Interviewer: The target is an HdeA/HdeB family protein from Betaproteobacteria, and its site lies mostly along beta strands.

Target sequence: MRTLLLAVAACFAFHAHAADEPKKPPVTLDFRLEPGKIHEECMKLAKDQAKRFEWTSDTNIDFNVHYHKGQEAFYPFKANNRKAAKARFVADHADEYCWMWIAKKEPATVRGSIK

Starting nanobody: QVQLVESGGGSVQAGGSLRLSCAASGNVSDILTYGWFRQAPGKEREGVAALNAVDGSTYYADSVKGRFTVSLDNAKNTVYLQMNSLKPEDTALYYCAASEEEILRGPFRPDWYDYWGQGTQVTVSA

This is the structural model for those sequences.
């Protein structure tokens, strides 16, 4: 009957570990690209994790969200020749996803956030 | 502000077709995503179809894929849901919804939509 062991200990370990994952802070976007240059913001996302993002540019740019498998890139979203986006993105699998902005023939100043 | 008004619901026998309409008014240029949701009695609201108003991409729940088609008439600011090969399990209150954001994947989360219609009933009898 000392057994109260209880073991209960096992329960504690599970709970404490699972509860501590915090949200990552927002990424602030404020950068300038010379013609033909790129900027990337990469982050690891879990399956079904969502991100909200918005950005504006003073000139038209090309934009995508992508991930890699080995040396091959996959592009769940592309938006070419745009000055803005306001969107939500959901990862359909765990991976590192990159938001990429590409200046075209004109320089570009990009502002916004990924949250 | 955006207002959404659904129409086109009704009763039909299994195997039949209906076309729902959702007329958007107000600041319609702010709408970047349209969605159709449905709720059967005793169930949670579920996404049915969605359309990205910026690039025309469409999305469907597995249960309706191949039977339902969502489309947008920009001139009328009206989104449609064409429902073919209807089944009794399609019986539900159908809602039109709209978001001021593009939803690039997983567009069936109700809390991501800013505006909602009042719903139109679809009843499919065996």
């Amino acid at each position: 009957m000392r057994t109260l062991l209880l073991a209960v200990a096992a329960c504690f370990a599970f709970h404490a570990h699972a509860a501590d994952e915090p949200k990552k802070p927002p990424v602030t976007l404020d950068f300038r690209l010379e013609p033909g240059k790129i900027h990337e913001e990469c982050m690891k996302l879990a399956k079904d994790q969502a991100k909200r993002f918005e950005w504006t540019s003073d000139t038209n740019i090309d934009f995508n969200v992508h991930y890699h498998k080995g040396q091959e890139a996959f592009y769940p979203f592309k938006a070419n020749n745009r000055k803005a986006a306001k969107a939500r993105f959901v990862a359909d699998h765990a991976d590192e996803y990159c938001w990429m902005w590409i200046a075209k023939k004109e320089p570009a100043t990009v502002r916004g956030s990924i949250k | 502000q955006v207002q959404l008004v659904e129409s086109g619901g009704g009763s039909v026998q299994a195997g039949g077709s209906l076309r729902l309409s959702c007329a958007a008014s107000g600041n319609v240029s702010d709408i970047l995503t349209y969605g159709w949701f449905r709720q059967a009695p005793g169930k949670e609201r579920e996404g049915v179809a969605a359309l990205n108003a910026v690039d025309g991409s469409t999305y469907y729940a597995d249960s309706v894929k191949g039977r339902f088609t969502v489309s947008l008439d920009n001139a009328k600011n009206t989104v449609y849901l064409q429902m073919n090969s209807l089944k009794p399990e399609d019986t539900a209150l159908y809602y039109c919804a709209a978001s001021e954001e593009e939803i690039l994947r997983g567009p069936f989360r109700p809390d991501w939509y800013d505006y909602w219609g009042q719903g139109t009933q679809v009843t499919v009898s065996a």

How do they meet?

Designer: All structures and binding effects here are computed, not measured. Numbering is sequential along each chain. The nanobody's CDR3 loop pairs with the backbone of target Lys86 and Arg88. Around it, the target offers positive charges, including Arg52 and Arg82, and an aromatic patch of Phe53, Phe77 and Phe89. Each round changes the parent sequence, the best nanobody so far.

Interviewer: What does Val54Thr/Glu102Asp/Leu104Gly do?

Designer: Val54 grazes target Arg82, Glu102 forms a salt bridge with it, and Leu104 rests on the aromatic patch. Computed binding goes down sharply, and no reliable pose emerges. A shorter acid and a missing hydrophobic side chain could both contribute.

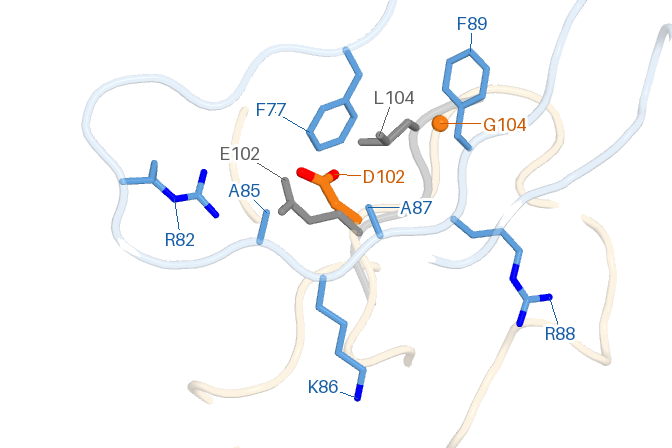
Glu102Asp/Leu104Gly, with old side chains gray, new ones orange, and target residues including Phe77, Arg82 and Phe89 blue. Throughout, dashed lines are the polar contacts of just the one model drawn; only those that persist from model to model count as bonds in the text.

Interviewer: And Glu102Arg/Leu104Asp/Arg109Tyr?

Designer: This alters the same salt bridge and patch contact, plus Arg109, which brushes target Asp48. It is predicted to diminish binding greatly. The nanobody cannot be confidently placed, perhaps because arginine would face target Arg82 while aspartate meets oily rings.

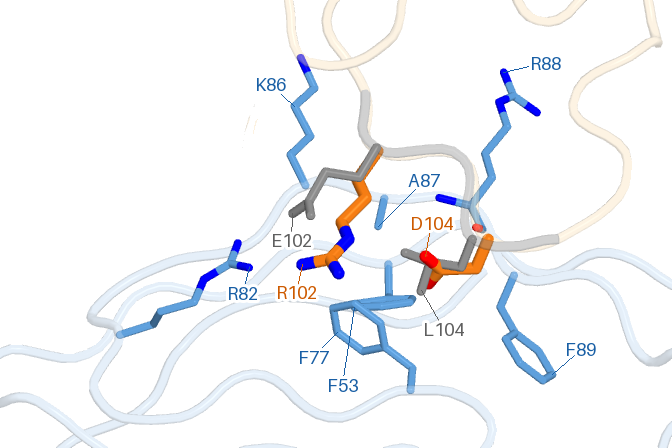
Glu102Arg/Leu104Asp overlaid on the earlier pose, near target Phe77, Arg82 and Phe89.

Interviewer: What about Gly106Ser?

Designer: Gly106 has no lasting target contact. The modelled interface improves, making this the parent sequence. Ser106 has none either, though binder Glu100 gains a salt bridge to target Lys86 and contacts with target Pro76 and Ala50 lapse. Serine may act by shaping the loop.

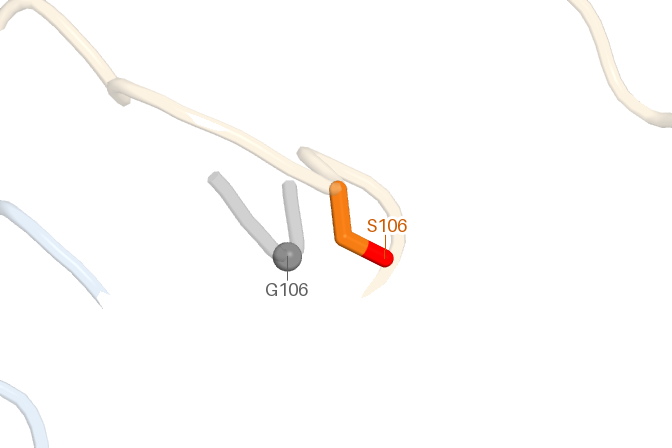
Gly106Ser, with no target residue near enough to draw.

Interviewer: Ser57Lys/Ser99Ala/Arg105Gly?

Designer: Neither serine steadily touches the target, while Arg105 forms a salt bridge with target Asp92. Computed binding goes up, and all three changes carry forward. Lys57 grazes target Pro76 and Gly105 target Val90, but the bridges to Asp92 and Lys86 disappear. These contacts don't explain the gain, and no single change can be credited.

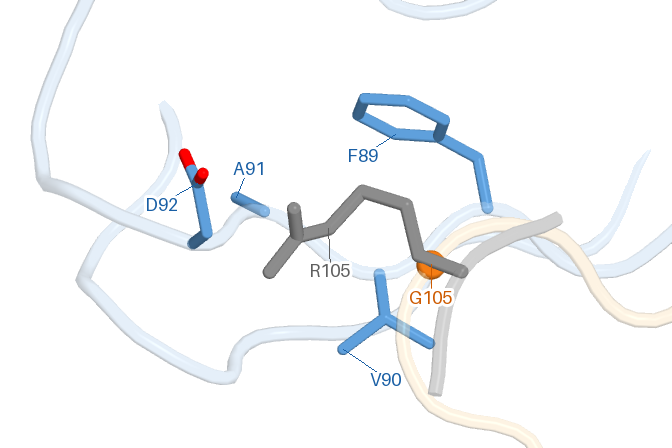
Arg105Gly beside target Val90 and Asp92.

Interviewer: How does Glu100Tyr/Leu104Phe/Trp112Glu fare?

Designer: Glu100 skims target Lys86, Leu104 covers the patch, and Trp112 lies against target Arg88 and Val90. The modelled interface deteriorates badly. Phe104 still reaches the patch, but Tyr100 has no steady partner and Glu112 keeps only Arg88. Losing tryptophan's broad surface or adding bulk at 104 may be responsible.

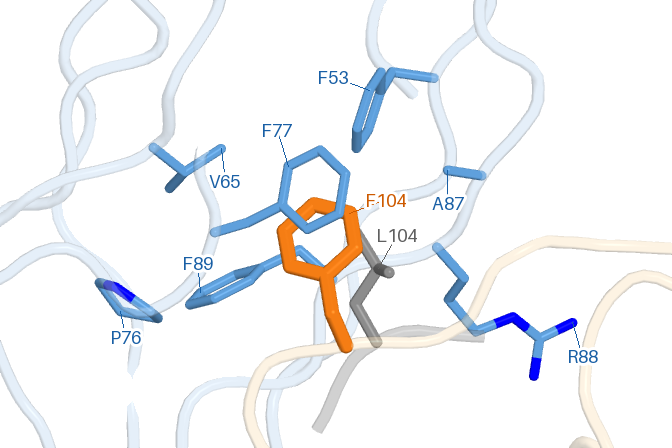
Leu104Phe among target Phe53, Val65, Phe77 and Phe89.

Interviewer: Glu101Met alone?

Designer: Glu101 forms salt bridges with target Arg52 and Arg88. Computed binding goes down steeply, leaving no dependable pose. Methionine is similarly long but neutral, so the charge probably matters.

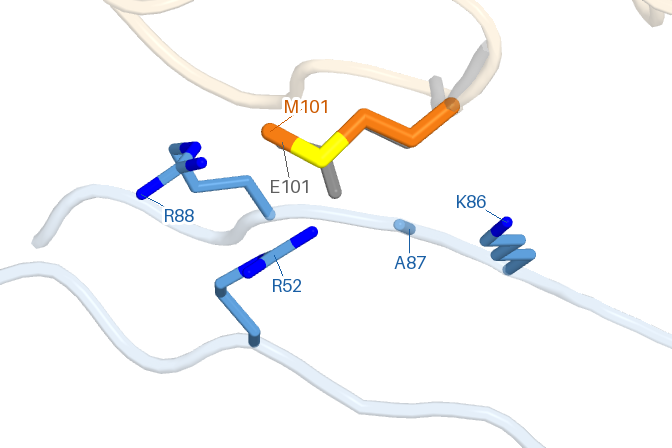
Glu101Met overlaid on the earlier pose, near target Arg52 and Arg88.

Interviewer: What happens with Val54Glu/Lys57Leu/Ile103Tyr?

Designer: The old residues lightly touch target Arg82, Pro76 and Arg88, respectively. The combination is predicted to diminish binding severely. Tyr103 settles against Arg88, while the two CDR2 positions lose their faint contacts. That hardly accounts for so large a drop.

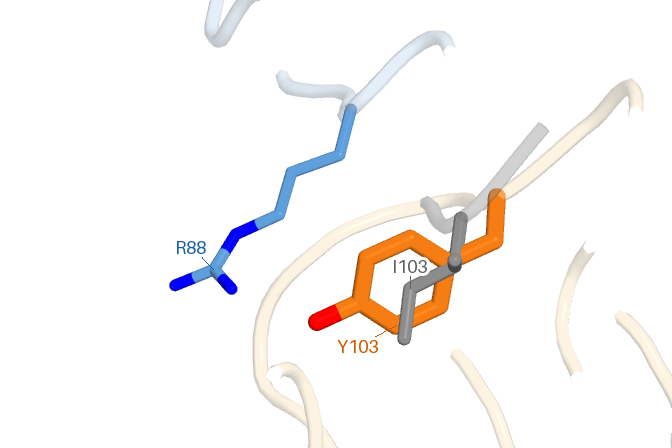
Ile103Tyr beside target Arg88.

Interviewer: And Leu104Arg?

Designer: Leu104 contacts all three patch phenylalanines, and its backbone pairs with target Arg88 and Val90. The modelled interface deteriorates sharply. Arg104 preserves the pairing, but of the patch it keeps only Phe77, and it approaches target Arg82. Lost hydrophobic contact and charge repulsion are likely causes.

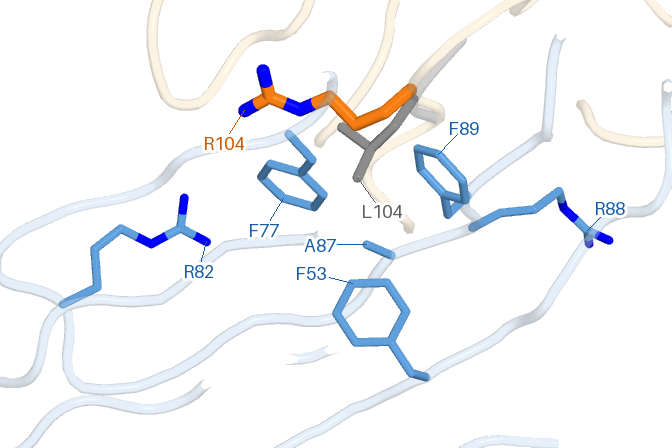
Leu104Arg near target Phe77, Arg82 and Phe89.

Interviewer: Gly105Tyr?

Designer: Gly105 just brushes target Val90. Computed binding goes down a long way. Tyrosine hydrogen-bonds to target Asp92, but binder Leu104 loses its backbone bond to Val90. Glycine may permit a backbone shape that tyrosine resists.

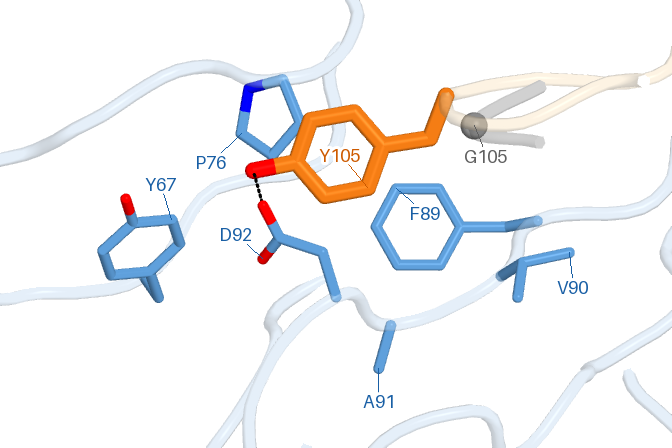
Gly105Tyr near target Val90 and Asp92.

Interviewer: What of Lys57Arg/Leu104Arg/Trp112Leu?

Designer: Lys57 grazes target Pro76, Leu104 sits on the patch, and Trp112 covers target Arg88 and Val90. This round is predicted to diminish binding greatly. Arg57 has no steady contact, Leu112 retains both partners, and Arg104 again keeps only Phe77 of the patch. Given its effect alone, Leu104Arg could suffice to explain this.

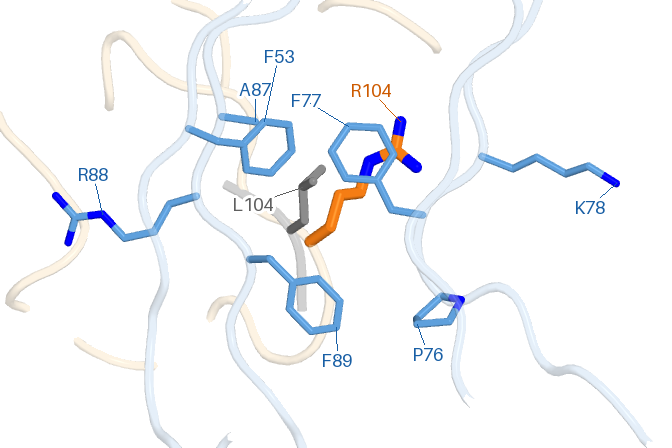
Leu104Arg among target Phe53, Phe77 and Phe89.

Interviewer: And Leu104Ile?

Designer: Besides the patch, leucine touches target Ala87 and Arg88. The change is predicted to boost binding and joins the parent sequence. Ile104 lies against just Phe77 and Phe89, keeping the backbone pairing, while binder Ser106 now meets target Val90. Beta-branched isoleucine favors extended strands, which may steady that pairing.

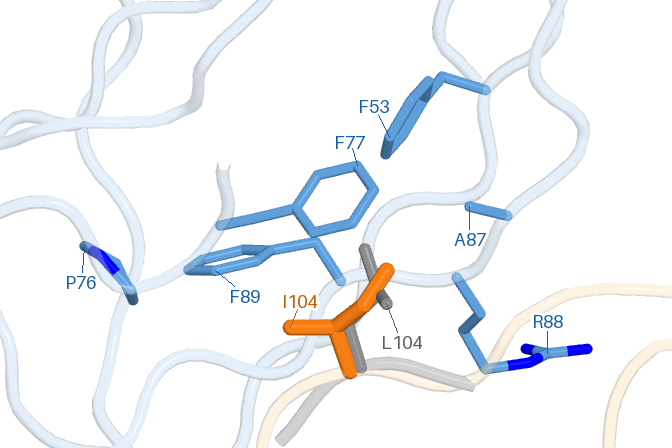
Leu104Ile beside target Phe77, Arg88 and Phe89.

Interviewer: What does Glu100Leu do?

Designer: Glu100 only skims target Lys86. Computed binding stays about level, so the parent sequence stands. Leucine skims the same residue, suggesting that the charge contributes little here.

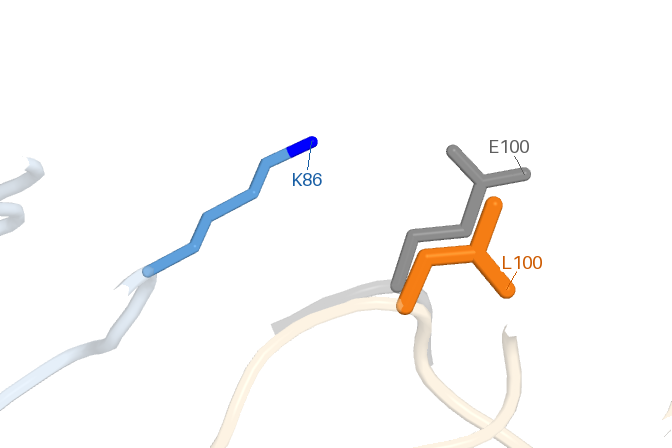
Glu100Leu beside target Lys86.

Interviewer: Glu102Gln?

Designer: Glu102 has its salt bridge to target Arg82 and backbone bonds to Lys86 and Arg88. The modelled interface deteriorates. Glutamine still hydrogen-bonds to the target strand but loses the bridge. With the shape so similar, the missing charge is the likely cost.

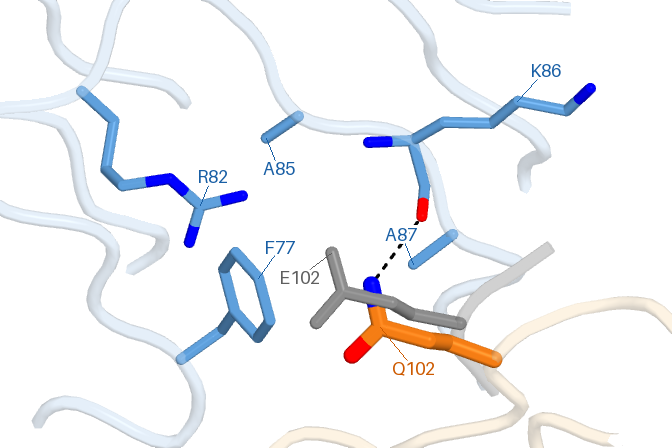
Glu102Gln near target Arg82, Lys86 and Ala87.

Interviewer: And Glu102Met?

Designer: This replaces the same partner of target Arg82, and computed binding goes down. Methionine rests against target Phe77 and Ala87, which apparently cannot repay the lost salt bridge and backbone bond to Lys86.

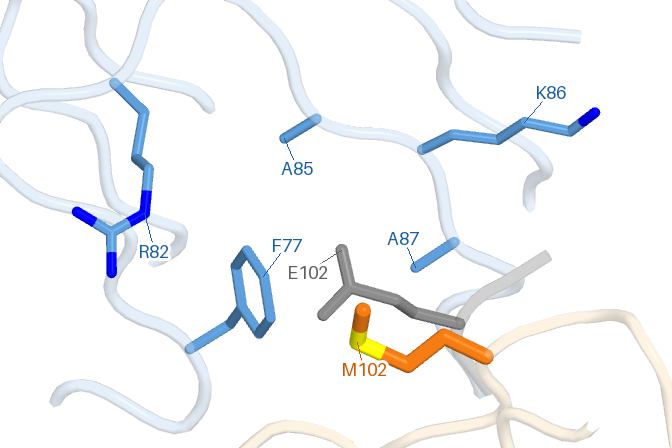
Glu102Met near target Phe77, Arg82 and Ala87.

Interviewer: How about Ile104Leu/Gly105Arg/Ser106Gly?

Designer: Ile104 touches target Phe77 and Phe89, and the other two meet target Val90. Restoring these starting residues is predicted to diminish binding strongly. Leucine's wider contacts and the bridge to target Asp92 return, but the backbone bond to Val90 and serine's contact vanish. Lying closely along the strand may matter more than extra side-chain contacts.

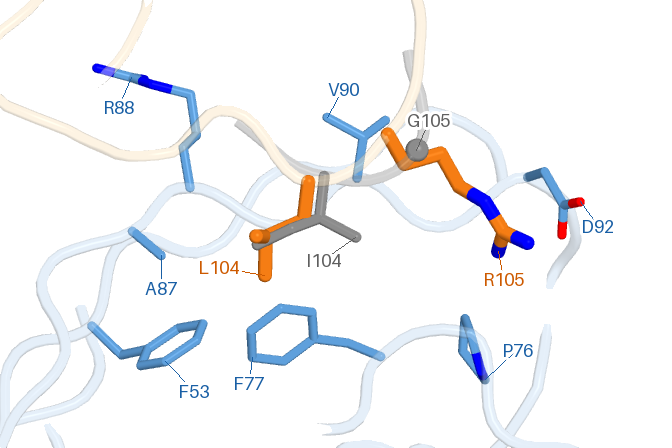
Ile104Leu/Gly105Arg near target Phe77, Val90 and Asp92.

Interviewer: Gly105Ser?

Designer: Glycine has only its faint contact with target Val90. The modelled interface deteriorates severely, although serine hydrogen-bonds to Val90's backbone. The contacts don't explain it, but the loop may need glycine's unusual backbone freedom.

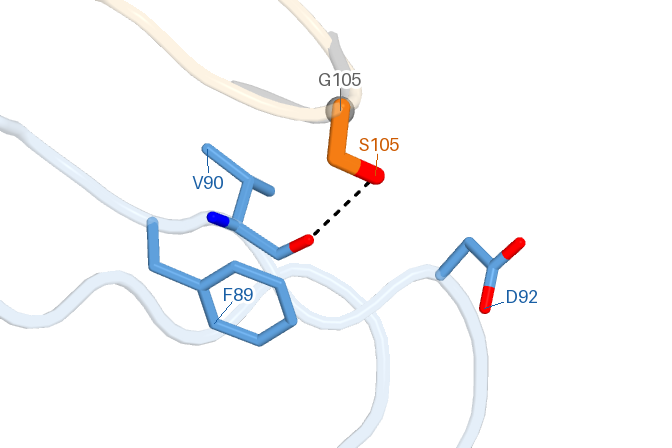
Gly105Ser beside target Phe89, Val90 and Asp92.

Interviewer: What happens with Leu32Ile/Ile104Pro/Ser106Asn?

Designer: Leu32, in CDR1, grazes target Lys86, Ile104 pairs with the strand, and Ser106 leans on target Val90. Computed binding goes down sharply. Ile32 still grazes Lys86, but Pro104 loses the backbone bonds and target Phe89, and Asn106 has no steady contact. Proline lacks a backbone amide hydrogen, making it a plausible cause.

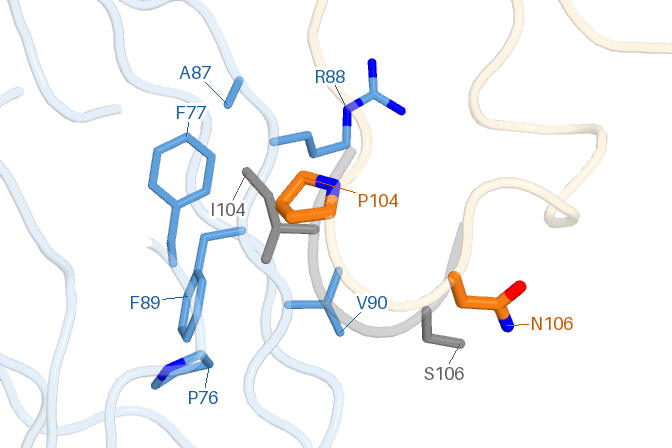
Ile104Pro/Ser106Asn near target Phe77, Arg88 and Val90.

Interviewer: And Leu32Phe/Gly105Asn/Ser106Glu?

Designer: Leu32 brushes target Lys86, while Gly105 and Ser106 meet target Val90. The modelled interface deteriorates greatly. Phe32 presses on Lys86 and Asn105 bonds to Val90's backbone, but binder Ile104 loses its own bond there, and Glu106 nears target Asp48. Both repulsion and the loss of glycine may contribute.

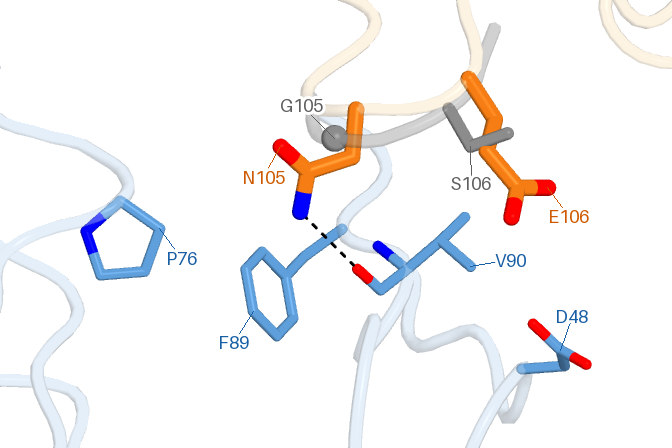
Gly105Asn/Ser106Glu near target Asp48 and Val90.

Interviewer: Which design comes out best overall?

Designer: The one carrying Ser57Lys/Ser99Ala/Leu104Ile/Arg105Gly/Gly106Ser, with a confidently modelled interface and predicted binding far above the start.

Final sequence: QVQLVESGGGSVQAGGSLRLSCAASGNVSDILTYGWFRQAPGKEREGVAALNAVDGKTYYADSVKGRFTVSLDNAKNTVYLQMNSLKPEDTALYYCAAAEEEIIGSPFRPDWYDYWGQGTQVTVSA

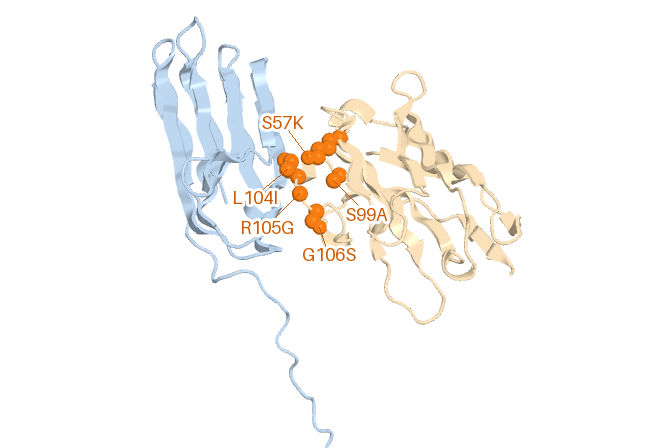
The final complex, with the target pale blue, the binder pale orange, and side chains that differ from the start as orange spheres.

Interviewer: So what does this target want from a binder?

Designer: The predictions favor a CDR3 that pairs its backbone with target Lys86, Arg88 and Val90. On the binder, they favor glutamate at 101 for target Arg52 and Arg88, glutamate at 102 for target Arg82, and hydrophobic isoleucine at 104 for target Phe77 and Phe89. Glycine at 105 and serine at 106 appear to help the loop follow the strand. Binder Trp112 covers target Arg88 and Val90, though its contribution is never isolated, and position 100 tolerates leucine. The predictions argue against neutralizing Glu101 or Glu102, putting charge or probably proline at 104, and adding a side chain at 105, even one that offers a new hydrogen bond.